Biochemist: Which surface of the target does the binder cover? We start from these sequences.

Target, a Planctomycetia protein containing a transcriptional coactivator p15 (PC4) C-terminal domain: MATAIQNKPIDTLRERGGVKATIWKNSSTKGDFYSIEIGRTYKTDEGYRDSRSFNDSDLLLIARLATKVHDRIGELKAKDAAERRAAAE

Starting minibinder, 89 residues: MSDSLSEEEIEKILEALGGMSEEELAEELKGLDANIAASIFFARPNYREYRRNGKVSKEEIEAYLEFVWEQHKDNPDFRKLIERLLERS

Predicted structure:
């Protein structure tokens, strides 16, 4: 099973309409991997409220967010590699 | 399908996802939970990076799909989606 040794939120990407994606870094016996969690917040008369409710018309927005998450992970991996090189000097 | 995905099943799922347009995949994901949809959309760019240039290792993408399976395997709509993806390849 991919039981994560440690789950940490790495970043949160936000879109219009209160939609957000949280990037998680997970550890497993096969190594590290990243995963995505989607949520949405609404403003109501009583304040902000969280929702996981999406409809079918949101699917392409979700797809766009998944692509943005992938790109962000690439940036974080490149930053980590650069930091490891600097630390090794 | 058993309690875990076989290596062959993982490869079939990845090939199906890689062969679908974003719009085709969105159609397959209608009615599913948004986090299931996001997890499936997120697999596609990981697969492309694996196949194109190896920046995502086979072990990483396998761990990712095993994680997604473990998170959602009790959801009957998710299981039906996986069956449809396996039949495409």
């Amino acid at each position: 099973m991919a039981t994560a040794i440690q789950n940490k939120p790495i970043d949160t990407l936000r879109e219009r309409g209160g939609v957000k994606a949280t990037i998680w870094k997970n550890s497993s016996t096969k190594g590290d991997f990243y995963s995505i969690e989607i949520g949405r917040t609404y403003k109501t008369d009583e304040g902000y409220r969280d929702s996981r409710s999406f409809n079918d018309s949101d699917l392409l927005l979700i797809a766009r967010l998944a692509t943005k998450v992938h790109d962000r992970i690439g940036e974080l991996k490149a930053k980590d590699a650069a930091e490891r090189r600097a630390a090794a000097e | 399908m058993s309690d875990s995905l076989s290596e062959e099943e993982i490869e079939k799922i990845l090939e199906a996802l890689g062969g679908m347009s974003e719009e085709e995949l969105a159609e397959e994901l209608k009615g599913l939970d948004a986090n299931i949809a996001a997890s499936i959309f997120f697999a596609r760019p990981n697969y492309r990076e694996y196949r194109r240039n190896g920046k995502v290792s086979k072990e990483e993408i396998e761990a990712y799909l095993e994680f997604v399976w473990e998170q959602h395997k009790d959801n009957p709509d998710f299981r039906k989606l996986i069956e449809r993806l396996l039949e495409r390849s």

Structural biologist: It covers a largely hydrophobic stretch where a helix meets a strand. The target's helical side runs from Asp56 to Lys77, and the strand offers Phe33 through Ile38, with Lys30 in a nearby loop. Every structure and binding effect here comes from computation, not measurement.

Biochemist: The first round makes Asn46Asp/Glu49Asp/Glu66Lys in the binder. What happens?

Structural biologist: That is predicted to weaken binding greatly. In the baseline, our best design so far, Asn46 hydrogen-bonds to target His70, Glu49 rests against that histidine, and Glu66 forms a salt bridge with target Lys30. Lys66 might repel Lys30, but the variant has no reliable placement on the target, and the edits can't be separated.

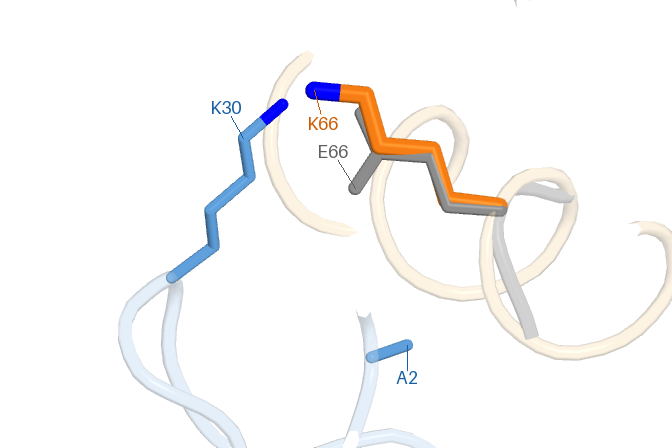
Glu66Lys near target Ala2 and Lys30, overlaid on the baseline pose, with the old side chain gray, the new one orange and target residues blue. These views use one predicted model apiece and draw its polar contacts as dashes; the text goes by what most predictions agree on, which may be fewer bonds.

Biochemist: What about Ala26Glu/Pro45Tyr/Glu70Tyr?

Structural biologist: Predicted binding is much weaker, with no dependable binding arrangement. Ala26 ordinarily touches target Leu59, Pro45 meets His70, and Glu70 lies against Met1. A charge beside leucine or a bulky ring replacing proline could each be costly.

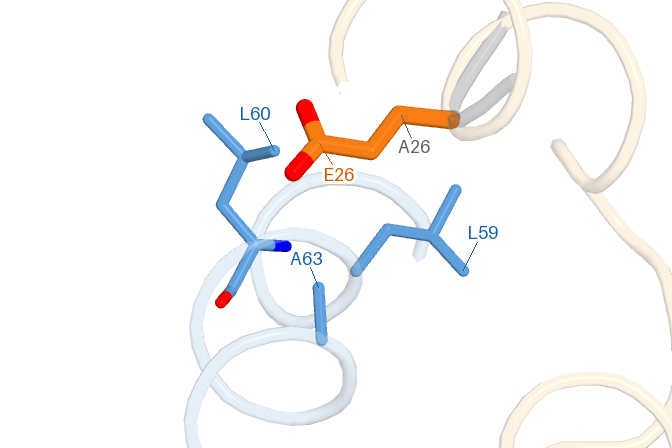
Ala26Glu overlaid on the baseline pose, with target Leu59, Leu60 and Ala63.

Biochemist: And Pro45Lys/Glu60Asp/Glu66Gln?

Structural biologist: The set is expected to weaken binding sharply, leaving the complex uncertain. Baseline Glu60 lies along target Phe33 and pairs with Lys77, which a shorter aspartate may struggle to reach. Gln66 removes a charge facing Lys30, while Lys45 replaces a compact ring beside His70. Any of these might contribute.

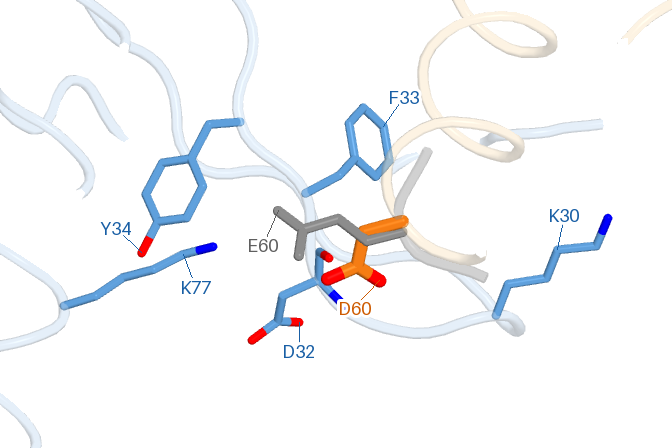
Glu60Asp overlaid on the baseline pose, with target Lys30, Phe33 and Lys77.

Biochemist: How does Phe42Asn fare on its own?

Structural biologist: This single edit is predicted to weaken binding severely. From the binder's third helix, Phe42 nestles among target Tyr34, Ile36, Val69, His70 and Ile73. With asparagine, no convincing fit emerges. I infer that a small polar amide is a poor filler for this mostly nonpolar pocket.

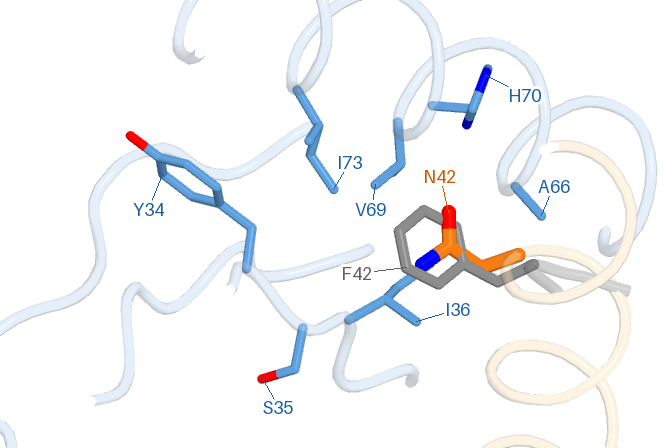
Phe42Asn with target Tyr34, Ile36, Val69, His70 and Ile73.

Biochemist: Next comes Glu62Trp, in the fourth helix.

Structural biologist: Predicted binding is essentially unchanged, so the baseline stays. Glu62 forms a salt bridge with target Lys30, whereas tryptophan finds no lasting contact. That bridge seems dispensable, perhaps because Glu66 also pairs with the lysine.

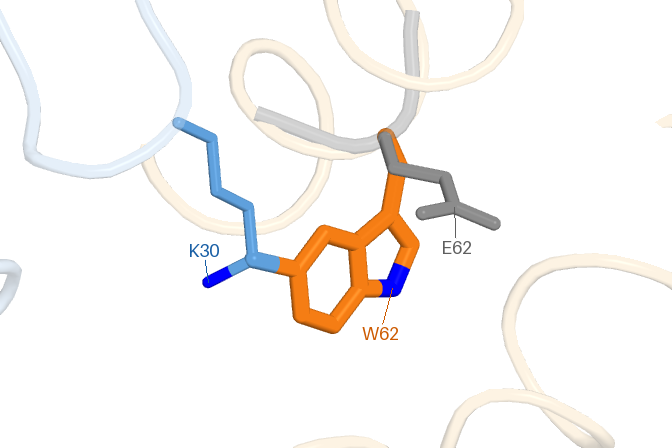
Glu62Trp with target Lys30.

Biochemist: What does Asn35Arg do?

Structural biologist: It is predicted to weaken binding substantially. Asn35, in the third helix, sits against target Ile38 and hydrogen-bonds to its backbone. A short amide suits that close approach to a strand. Arginine is probably too long to reproduce it, though the variant's position is too uncertain to show this.

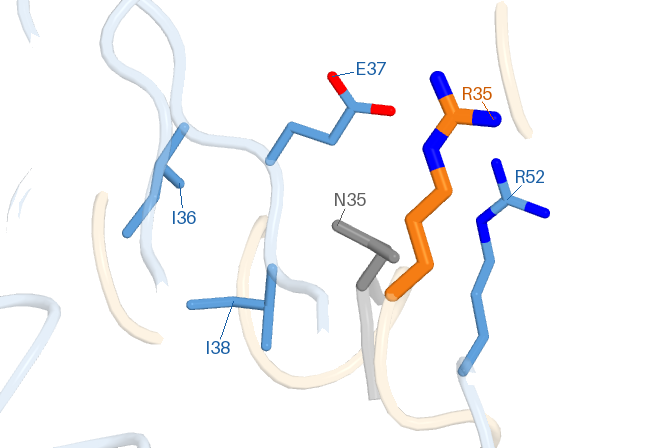
Asn35Arg overlaid on the baseline pose, with target Ile36, Glu37, Ile38 and Arg52.

Biochemist: Then Asn46Ser/Arg51Lys/Glu66Lys?

Structural biologist: A large weakening of binding is predicted, without a trustworthy model of the complex. Arg51 has no persistent target contact to lose. Suspicion falls more on replacing Asn46, which bonds to target His70, or on reversing the charge facing Lys30, but neither is isolated.

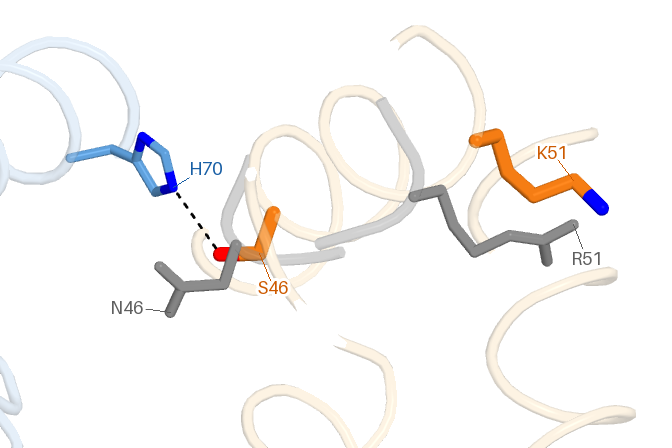
Asn46Ser/Arg51Lys with target His70.

Biochemist: Where does Glu60Asp/Tyr64Arg/Glu66Phe leave us?

Structural biologist: With far weaker predicted binding and no settled placement. Tyr64 normally covers target Phe33 and Ser35, so arginine swaps an aromatic neighbor for a flexible, charged one. The acids pairing with Lys77 and Lys30 change too, so the cause could lie anywhere among these fourth-helix edits.

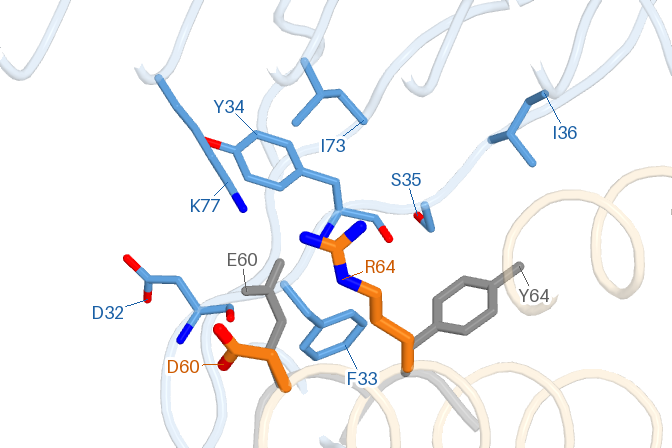
Tyr64Arg/Glu60Asp overlaid on the baseline pose, with target Phe33, Ser35 and Lys77.

Biochemist: What is the result for Phe42Leu?

Structural biologist: Binding is predicted to hold about level, and the edit isn't kept. Leucine retains target Ile36, Val69 and His70 but gives up Tyr34 and Ile73. Set beside asparagine, this suggests that the pocket needs hydrophobic bulk and can do without an aromatic ring.

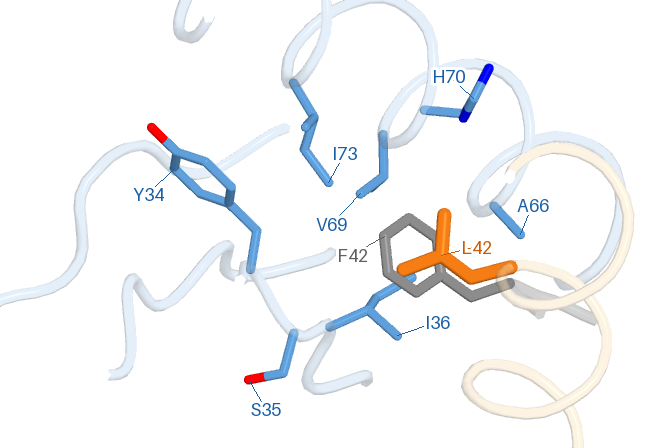
Phe42Leu with target Tyr34, Ile36, Val69, His70 and Ile73.

Biochemist: And Phe41Leu/Glu66Gln/Glu70Lys?

Structural biologist: Together they are predicted to weaken binding heavily, and the binder's placement becomes unclear. Phe41 lies over target Leu59, Ile62 and Ala63, which leucine may cover less well. But Glu66 also loses its charge beside Lys30, and Glu70 reverses charge beside Met1. Every variant so far that alters Glu66 fares poorly, though always with other edits present.

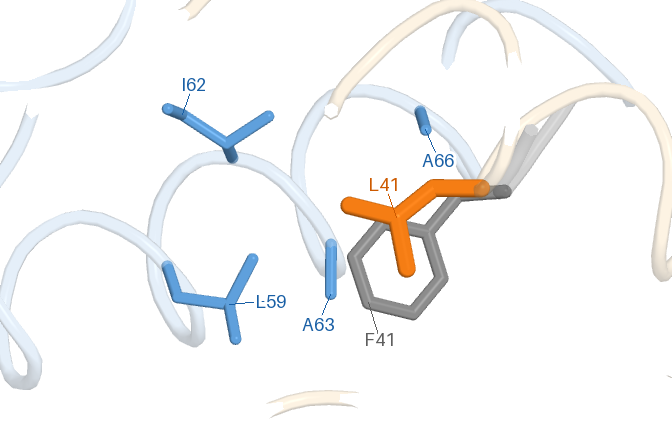
Phe41Leu with target Leu59, Ile62, Ala63 and Ala66.

Biochemist: How about Val56Tyr, in a binder loop?

Structural biologist: It is predicted to strengthen binding and becomes the new baseline. Valine only grazes target Lys77. Tyrosine reaches His70, Ile73 and Lys77 and hydrogen-bonds to His70, so its long ring and polar tip plausibly suit this mixed surface. Nearby, the Phe42 backbone gains a hydrogen bond to His70, Tyr50 touches His70 as Glu49 leaves it, and Lys55 meets target Gly74.

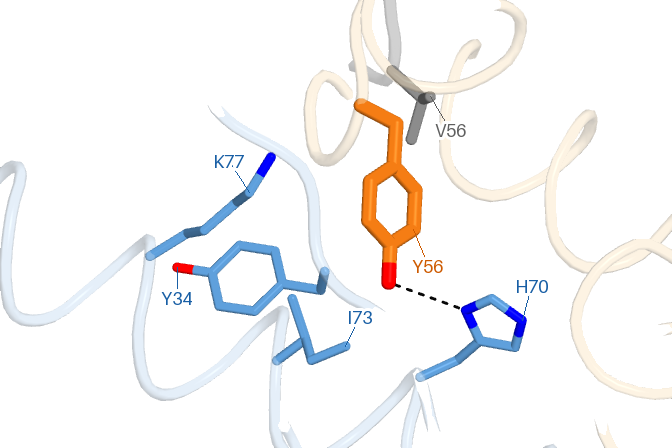
Val56Tyr with target Tyr34, His70, Ile73 and Lys77.

Biochemist: On that baseline, what does Glu22Val do?

Structural biologist: Predicted binding stays much the same, so it isn't adopted. Glu22, in the second helix, leans on target Leu60 and Ala63, which the shorter valine merely brushes. Binder Phe67 picks up target Ala4, while Lys55 loses Gly74. The glutamate's contacts appear to contribute little.

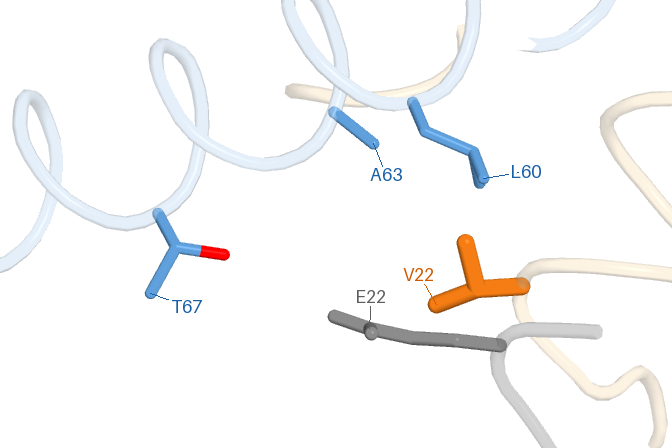
Glu22Val with target Leu60, Ala63 and Thr67.

Biochemist: And Phe41Met?

Structural biologist: The edit is predicted to weaken binding. Phe41 touches target Leu59 and Ala63 in this baseline. Methionine keeps both and adds Ile62, and Asn46 settles against His70, so those contacts don't explain the loss. However, Ala26 leaves Leu59, Tyr50 leaves His70, and Gly31 loses its backbone hydrogen bond to target Asp56. The rigid ring may seat the binder better than a flexible chain.

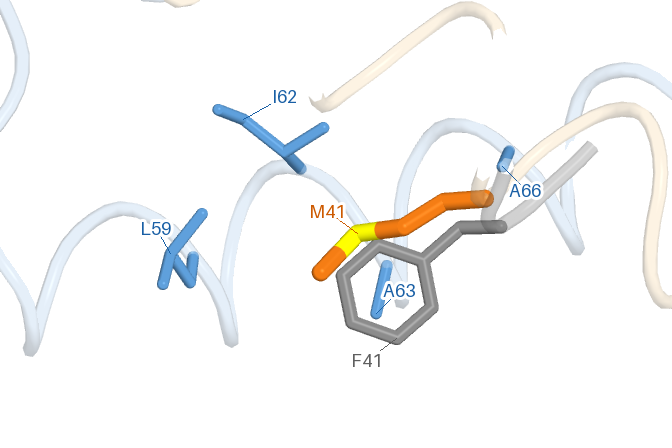
Phe41Met with target Leu59, Ile62, Ala63 and Ala66.

Biochemist: What comes of Ala26Val/Ala34Arg/Phe67Lys?

Structural biologist: Much weaker binding is expected, and no credible arrangement remains. Ala26 and Ala34 fit against target Leu59 and Phe54 respectively, where larger side chains may crowd. Lys67 also removes a ring from target Phe33 and Ser35. I can't apportion the loss.

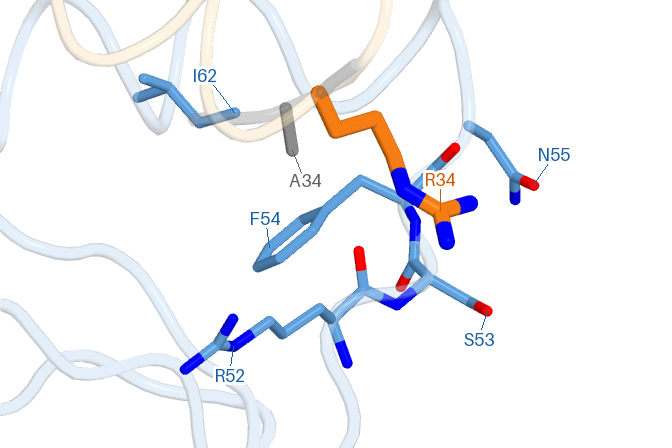
Ala34Arg overlaid on the baseline pose, with target Arg52, Phe54 and Ile62.

Biochemist: What about Glu27Ser/Asn35Ser/Arg48Ser?

Structural biologist: These are predicted to weaken binding drastically, leaving the fit unresolved. Only Asn35 has a lasting target contact, and serine may be too short for its bond to the Ile38 backbone. That agrees with the arginine result, although losing Glu27 and Arg48 could also destabilize the binder's helices.

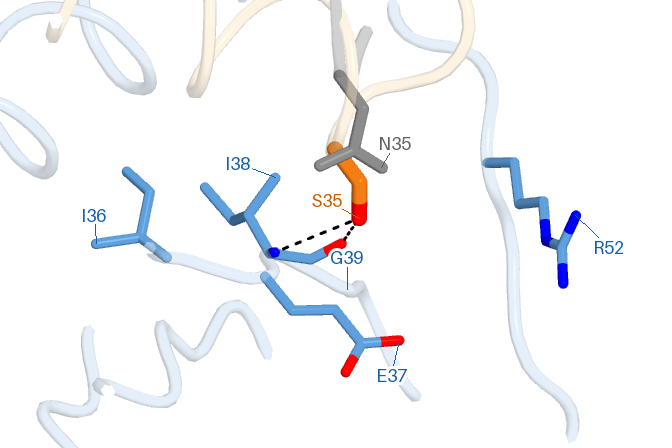
Asn35Ser with target Ile36, Glu37, Ile38 and Arg52.

Biochemist: And Glu22Val/Phe42Leu/Asn46Thr?

Structural biologist: The combination is predicted to strengthen binding and is carried forward. Val22 makes only glancing contact with target Leu60 and Ala63. Leu42 keeps Ile36, Val69, His70 and Ile73, without Phe42's backbone bond to His70. Thr46 skims His70, giving up the hydrogen bond Asn46 makes to target Thr67 in this baseline.

Elsewhere, Ala38 gains target Ile36, Phe41 gains Ile62 and Glu49 regains His70, while Tyr50 leaves His70 and Lys55 leaves Gly74 and Lys77. The hydrophobic center may fit more snugly, but the contacts give no clear explanation. Glu22Val and Phe42Leu were each neutral alone, the latter before Tyr56 arrived, and Asn46Thr is never tried alone, so no single edit earns the credit.

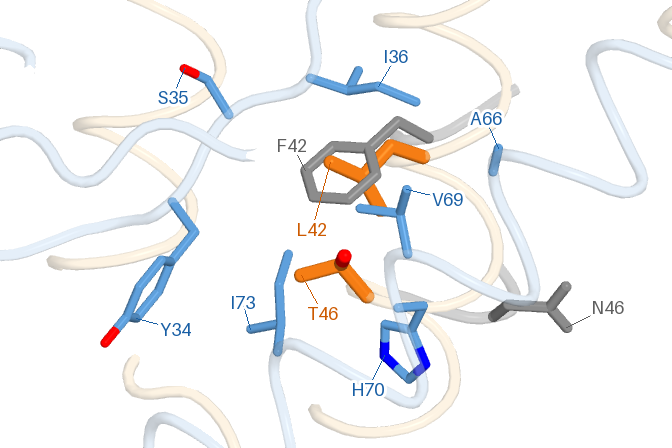
Phe42Leu/Asn46Thr with target Ile36, Val69, His70 and Ile73.

Biochemist: Which design is best overall?

Structural biologist: The one carrying Glu22Val/Phe42Leu/Asn46Thr/Val56Tyr. It has a confidently modelled interface and is predicted to bind more strongly than the start.

Its sequence is: MSDSLSEEEIEKILEALGGMSVEELAEELKGLDANIAASIFLARPTYREYRRNGKYSKEEIEAYLEFVWEQHKDNPDFRKLIERLLERS

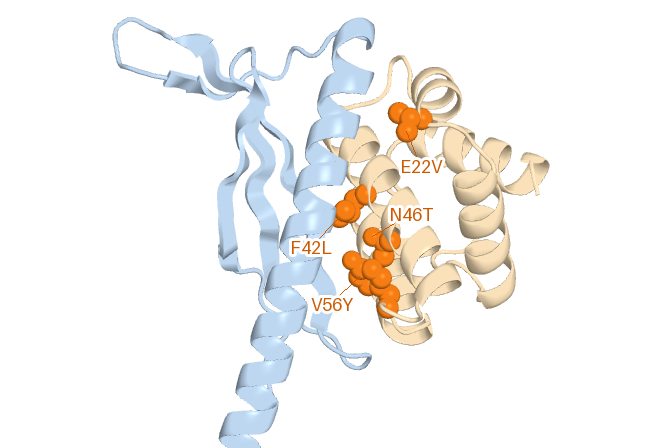
The whole final complex, with the target pale blue, the binder pale orange and side chains that differ from the start as orange spheres.

Biochemist: So what does this target want from a binder?

Structural biologist: The predictions favor a hydrophobic center with well-placed polar groups around it. On the binder, that means phenylalanine at 41 over target Leu59, Ile62 and Ala63, and leucine or phenylalanine at 42 against Ile36, Val69 and His70. Asn35 supplies the bond to the target's Ile38 backbone, and Tyr56 brings a ring and hydroxyl to His70. Positions 22 and 62 look more tolerant.

With less certainty, since the evidence comes from combined edits, they favor small residues at binder positions 26 and 34, proline at 45, aromatics at 64 and 67 over target Phe33, and glutamates at 60 and 66 facing Lys77 and Lys30. They argue against a small polar residue at 42, methionine at 41, and replacing Asn35 with a long, charged side chain.